# Side-chain choices in a minibinder against a Bacillaceae protein

The target is a group-specific protein from Bacillaceae, or possibly one domain of it.

Target sequence: MKYYIASSFQNKENVQAVSQYLFSKGHVNTYDWTLNERANTVDQLERIGTLEKQAVADCDLFILYLPGGKGSHVELGLALAYGKKVLIYREKAFSPEEASSFYYVEGVNHVFGDLEKLFKLF

Starting binder, 70 residues: SEEEERLRKRFIELAIKFFTLIYEKFKKSGASEELLQYVSRRMQHFVSFGENNTPSQKMVKLFEKMIKLQ

Structure prediction before any mutation:
Amino acid sequence: MKYYIASSFQNKENVQAVSQYLFSKGHVNTYDWTLNERANTVDQLERIGTLEKQAVADCDLFILYLPGGKGSHVELGLALAYGKKVLIYREKAFSPEEASSFYYVEGVNHVFGDLEKLFKLF
Amino acid sequence: SEEEERLRKRFIELAIKFFTLIYEKFKKSGASEELLQYVSRRMQHFVSFGENNTPSQKMVKLFEKMIKLQ
């Protein structure tokens, strides 16, 4: 299965570990953005944005690892538009004030708690 | 600090254990030499991380859980 994980930089190491676990189960990351160095030119941003857009288009499963940022929510929009299966992970369940209406559309599933609960799906 | 060194040592131990389990599983399943070398490079990556950084307790627990689920 091909997957893509969208998150924020604060979760970089946790996302890296999740990627290694999914690799251990025979799954393929469509693009590992956690290996990127800083991007500070227009050309670098264009390349990374294009790769991330293509990675979402290529995946079978889109994983939103919360807390995320503005970029990860743009990618959520892409995944929904592409008709991808979406899995939202967060350690603590989100409150109504934290949630987006897009978390509750068809094709979006939630997993809360320790990361073991996410891992057991694979 | 003493706690930081303990976390680094534990993380390195866990990284070696995790990737050794994956290496042996893939080898038993007939994985190519290229794939097995990739697993070895991923092990080296995480060992180097533990040598150069203090992993969080959360990261240590995460590797413990990943090993348990193998």

The site on the target is mostly helical. One stretch runs from Glu13 to Gly26, mixing polar side chains with Ala17, Tyr21 and Phe23. Another spans Asp114 to Lys120. The binder faces this surface with three helices.

All structures and binding outcomes here are computational estimates, and none has been measured. Each variant adds one binder mutation to the current lead, initially the starting design, and is compared with that lead.

## 1. Phe18 to Trp

Phe18, in the binder's first helix, rests against target Gln20. In the Trp variant, binding is predicted to be weaker than in the current lead. No reliable bound arrangement emerges; the larger indole may not fit.

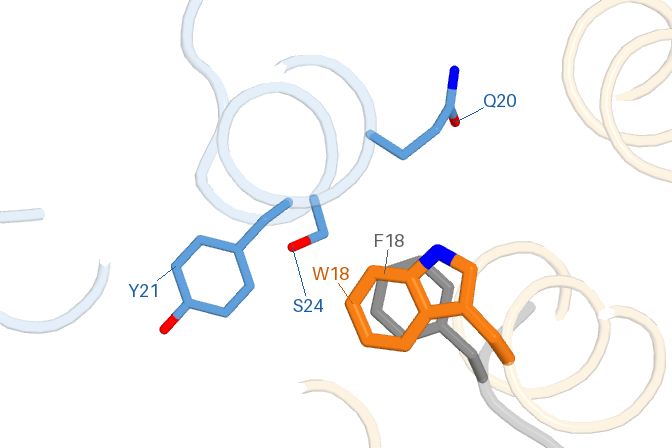
Phe18 to Trp near target Gln20, Tyr21 and Ser24, with the old side chain gray, the new one orange and target residues blue. Dashes in these pictures mark polar contacts in a single prediction; the description keeps to bonds found in a majority of the models.

## 2. Phe46 to Tyr

Phe46, in the binder's second helix, lies against target Gln16 and Gln20. Following mutation to Tyr, the target should be bound about as well as before, by prediction, and the lead stays. Tyr46 keeps only the Gln20 contact, and binder Phe49 leaves target Glu13, suggesting that the lost contacts matter little.

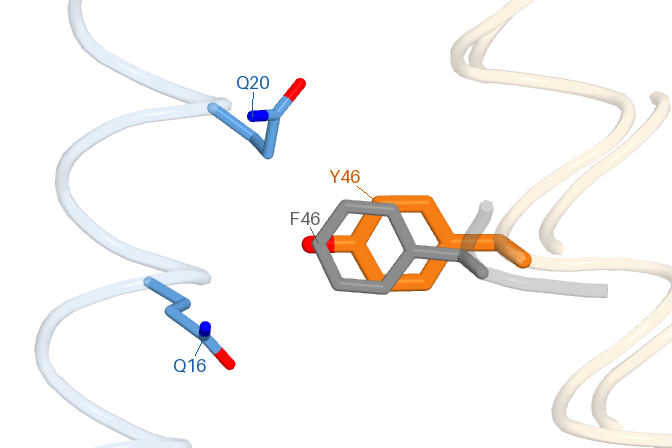
Phe46 to Tyr beside target Gln16 and Gln20.

## 3. Phe18 to Ile

Ile replaces binder Phe18, the first-helix ring on target Gln20. This pushes predicted binding downward. The binder cannot be placed with confidence. Since Trp also does worse, the position probably favors a flat ring of Phe's size.

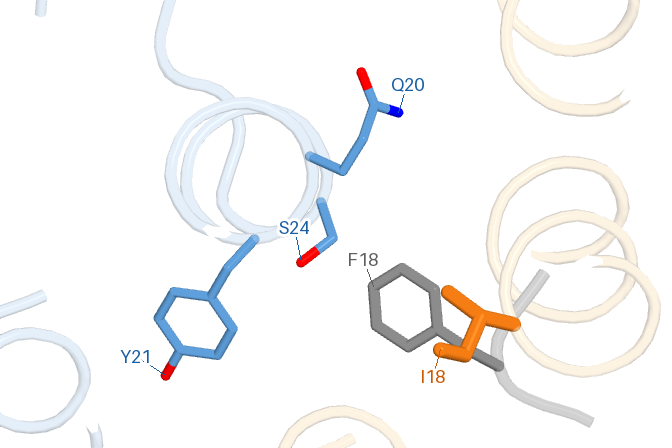
Phe18 to Ile near target Gln20, Tyr21 and Ser24.

## 4. Met66 to Arg

Met66, in the binder's third helix, nestles against target Ala17, Tyr21 and Phe119. As for Arg here, it is predicted to hold the target more loosely. Its contacts are uncertain, but burying a charge in this nonpolar patch is probably costly.

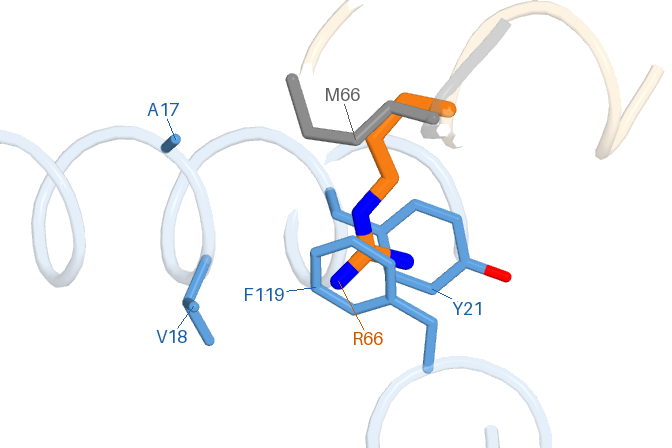
Met66 to Arg, overlaid on the earlier design's pose, with target Ala17, Val18, Tyr21 and Phe119.

## 5. Gln70 to His

Gln70, at the binder's tail, hydrogen-bonds to target Ser24. With His, the modelled binder appears to bind less tightly. No trustworthy complex results; a rigid imidazole may sit poorly where a flexible amide fits.

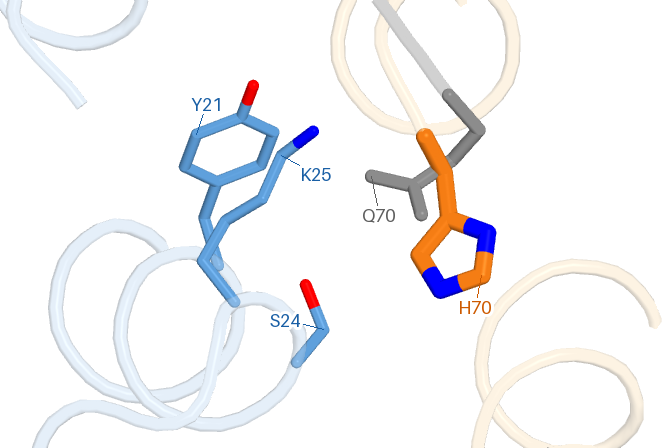
Gln70 to His near target Tyr21, Ser24 and Lys25.

## 6. Leu69 to Gly

Leu69, ending the binder's third helix, touches target Tyr21 and Phe119. In the Gly variant, the computed association is weaker than in the current lead. The binding geometry is unresolved. Gly probably leaves those rings uncovered and may loosen the helix.

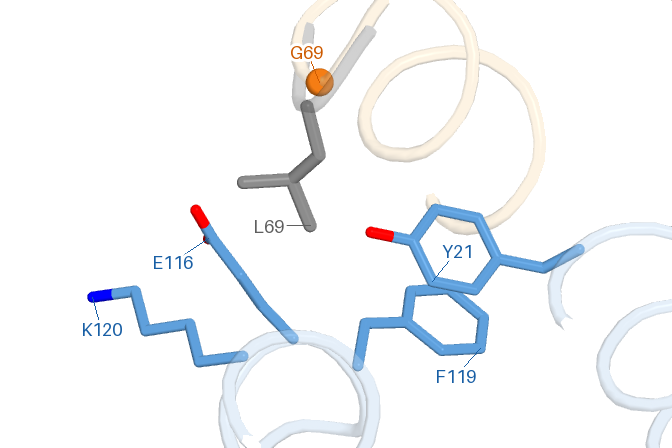
Leu69 to Gly near target Tyr21, Glu116, Phe119 and Lys120.

## 7. Phe19 to Thr

Phe19, in the binder's first helix, leans on target Gln20. Following mutation to Thr, the target is expected to be bound less well. The placement is doubtful; small, beta-branched Thr plausibly supplies less packing and less helix stability.

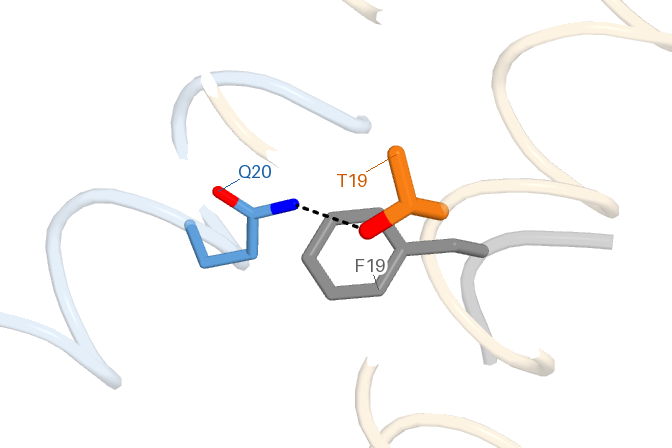
Phe19 to Thr beside target Gln20.

## 8. Lys65 to Phe

Lys65, in the binder's third helix, forms a salt bridge with target Asp114. Phe pushes predicted binding downward. The new contacts cannot be read reliably, but Phe cannot pair with a carboxylate, which may explain the decline.

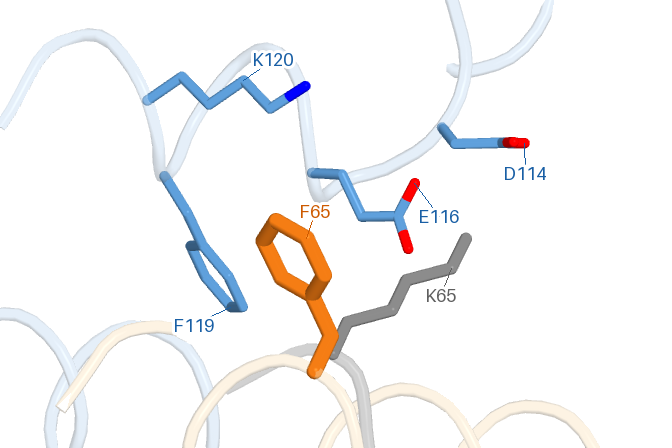
Lys65 to Phe near target Asp114, Glu116, Phe119 and Lys120.

## 9. Ile22 to Val

Ile22, in the binder's first helix, sits against target Ser24. As for the Val variant, it is predicted to bind more tightly, and it becomes the current lead.

Val22 still touches Ser24. Binder Met66 gains target Gln20, while binder Phe49 leaves target Glu13 and binder Lys58 loses its salt bridge to target Glu91. The smaller side chain may let the helices settle differently, though the contacts do not clearly explain the gain.

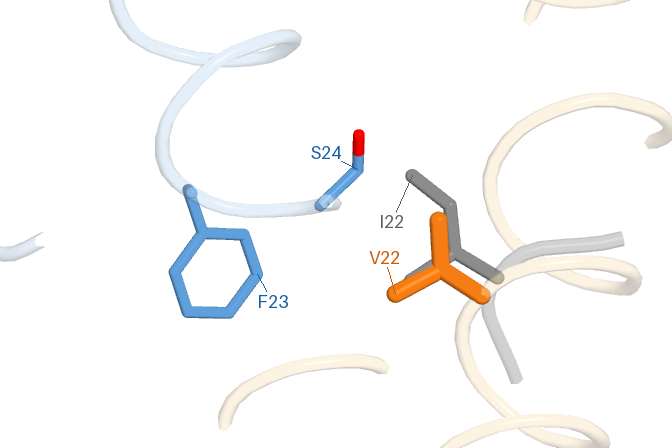
Ile22 to Val beside target Phe23 and Ser24.

## 10. Arg42 to Tyr

Arg42, in the binder's second helix, only grazes target Gln20. With Tyr, the modelled binder appears to bind far less tightly. No dependable docking emerges. A stiff ring may crowd a space that accommodates flexible Arg.

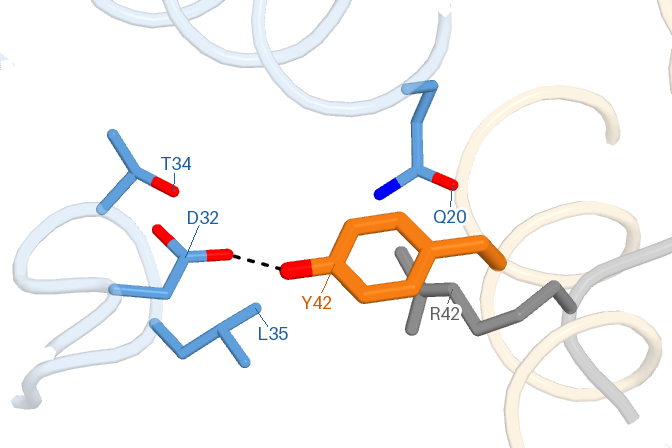
Arg42 to Tyr with target Gln20, Asp32, Thr34 and Leu35.

## 11. Lys58 to Met

Lys58, in the binder's third helix, now just brushes target Glu91. In the Met variant, predicted binding is weaker than in the current lead. Met58 reaches target Leu115, but that nonpolar contact apparently cannot make up for losing a polar group.

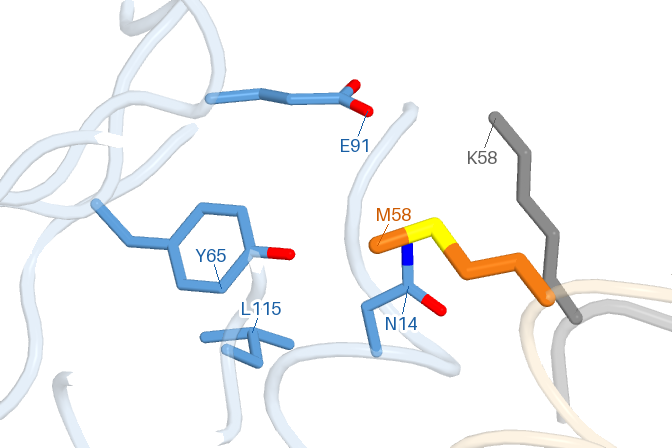
Lys58 to Met near target Asn14, Tyr65, Glu91 and Leu115.

## 12. Leu69 to Ile

In the current lead, Leu69 contacts target Tyr21, Glu116, Phe119 and Lys120, with a backbone hydrogen bond to target Lys25. Following mutation to Ile, the target is expected to be bound far less well. The bound structure is uncertain. These residues are isomers, so shape is the likely cause: branching beside the backbone may disturb packing or the helix.

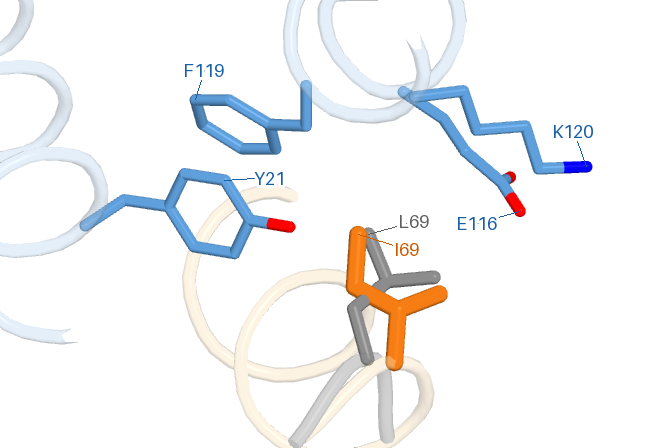
Leu69 to Ile near target Tyr21, Glu116, Phe119 and Lys120.

## 13. Tyr38 to Glu

Tyr38, in the binder's second helix, rests on target Phe23. Glu pushes predicted binding sharply upward, and it joins Val22 in the current lead.

Glu38 still touches Phe23. Binder Arg42 now lies against that ring too and hydrogen-bonds to target Gln20. Binder Lys58 regains its salt bridge to target Glu91, while binder Met66 leaves Gln20. Sitting one helical turn from Arg42, Glu38 may steady it through charge attraction, so the benefit could be indirect.

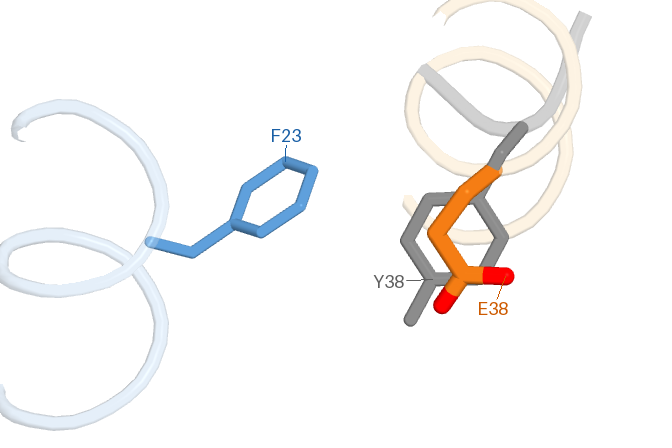
Tyr38 to Glu beside target Phe23.

## 14. Lys58 to Asn

Binder Lys58 now touches target Asn14 and pairs with target Glu91. As for the Asn variant, it is predicted to bind more tightly, and it becomes the current lead.

Asn58 trades the salt bridge for hydrogen bonds to target Glu13 and Asn14. Binder Leu62 exchanges target Leu115 for Glu13, while binder Lys65 and Met66 gain target Phe119 and Gln20, respectively. Given the Met result, a short polar group probably suits this edge better than a long nonpolar one.

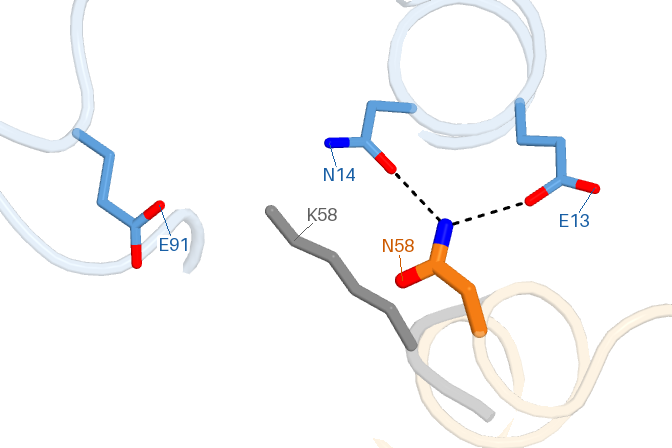
Lys58 to Asn near target Glu13, Asn14 and Glu91.

## 15. Arg42 to Met

Binder Arg42 now hydrogen-bonds to target Gln20 and lies against target Phe23. With Met, the modelled binder appears to bind less tightly. Met42 only skims both residues, and binder Leu62 loses target Glu13. Met likely lacks the reach and hydrogen-bond donors that Arg provides.

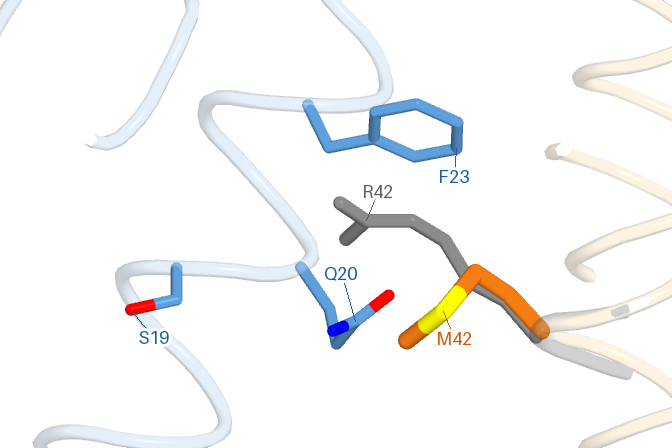
Arg42 to Met near target Ser19, Gln20 and Phe23.

## 16. Leu69 to Phe

Binder Leu69 now touches target Tyr21, Glu116 and Phe119. In the Phe variant, predicted binding is about as strong as in the current lead, so Leu stays.

Phe69 keeps those partners, adding target Lys120 and a backbone hydrogen bond to target Lys25. Binder Lys68 gains a salt bridge to target Glu116, while binder Lys65 leaves Phe119. Together with Gly and Ile, this suggests a preference for nonpolar bulk without beta-branching.

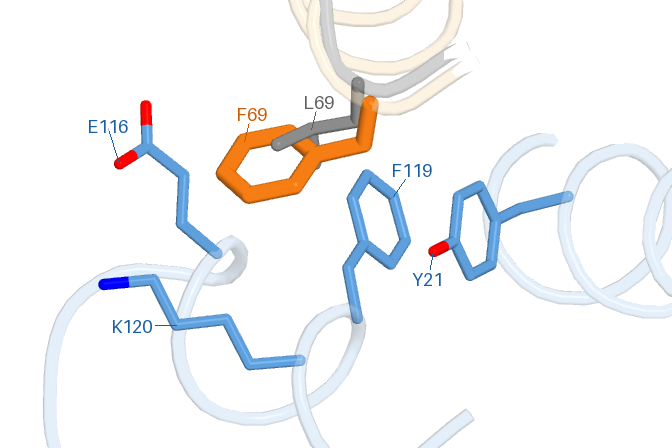
Leu69 to Phe near target Tyr21, Glu116, Phe119 and Lys120.

## 17. Val39 to Phe

Val39, in the binder's second helix, contacts target Phe23. Following mutation to Phe, the target is expected to be bound less well.

Phe39 touches target Phe23 and Ser24, but binder Phe26 shifts from Phe23 to target Gly26. Binder Leu69 gains target Lys120, and binder Leu62 loses target Glu13. The added ring probably crowds its neighbor out of place.

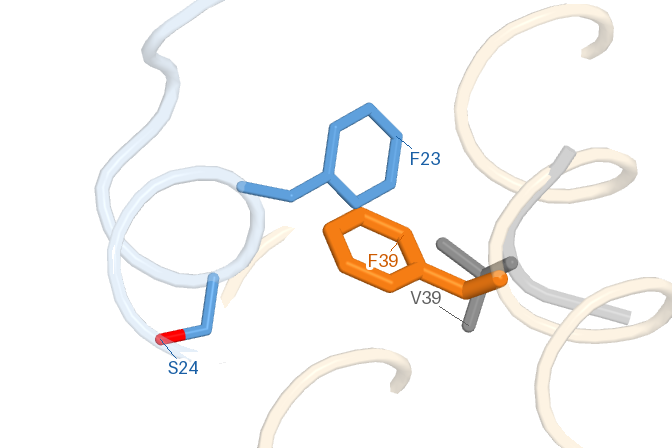
Val39 to Phe beside target Phe23 and Ser24.

## 18. Gln70 to Ser

The binder's terminal Gln70 hydrogen-bonds to target Ser24. Ser moves predicted binding essentially nowhere, and the lead stays. Ser70 has no persistent target contact. The hydrogen bond thus seems dispensable, and the His result more likely reflects the added ring.

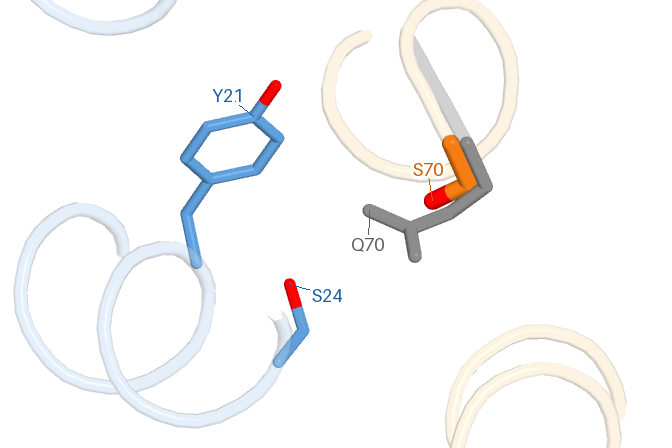
Gln70 to Ser near target Tyr21 and Ser24.

## 19. Leu35 to Met

Leu35, in the binder's second helix, leans on target Phe23. With Met, the modelled binder appears to bind about as tightly, and Leu is kept. Met35 makes the same contact, suggesting that either nonpolar chain serves.

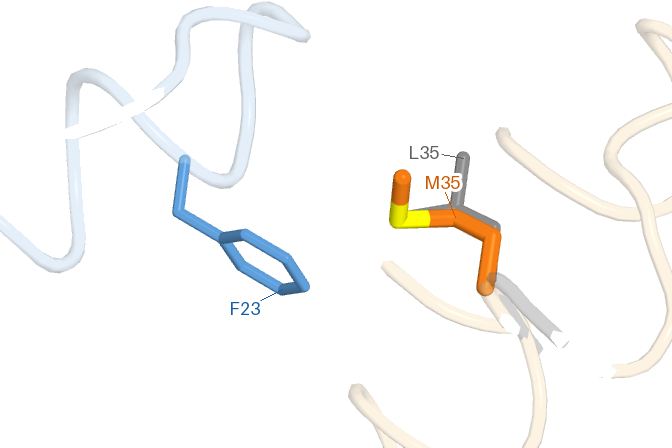
Leu35 to Met beside target Phe23.

## What the target wants

The best design overall combines Ile22 to Val, Tyr38 to Glu and Lys58 to Asn. It is predicted to bind far better than the start, with a confidently modelled interface.

Final sequence: SEEEERLRKRFIELAIKFFTLVYEKFKKSGASEELLQEVSRRMQHFVSFGENNTPSQNMVKLFEKMIKLQ

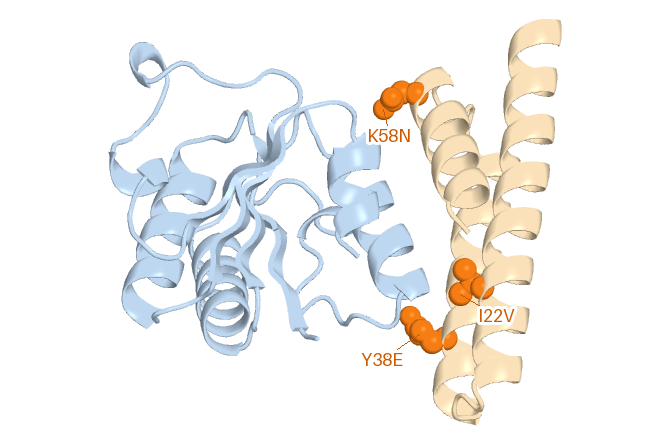
The final complex, with the target pale blue, the binder pale orange and side chains that differ from the start as orange spheres.

Around target Gln20, Phe23 and Ser24, the predictions favor Phe at binder positions 18 and 19, compact Val at 22 and 39, and Glu38 beside a hydrogen-bonding Arg42. Over target Tyr21 and Phe119, they favor nonpolar side chains: binder Met66, and Leu or Phe at 69. At the polar edges, they favor binder Asn58 facing target Glu13 and Asn14, and binder Lys65 facing target Asp114. The binder tolerates Met at 35, Tyr at 46 and Ser at 70.

The predictions argue against extra bulk at binder positions 18 and 39, small branched replacements for the rings at 18 and 19, Arg at 66, Gly or Ile at 69, and His at 70. They also disfavor replacing the polar side chains at 42, 58 and 65 with largely nonpolar ones.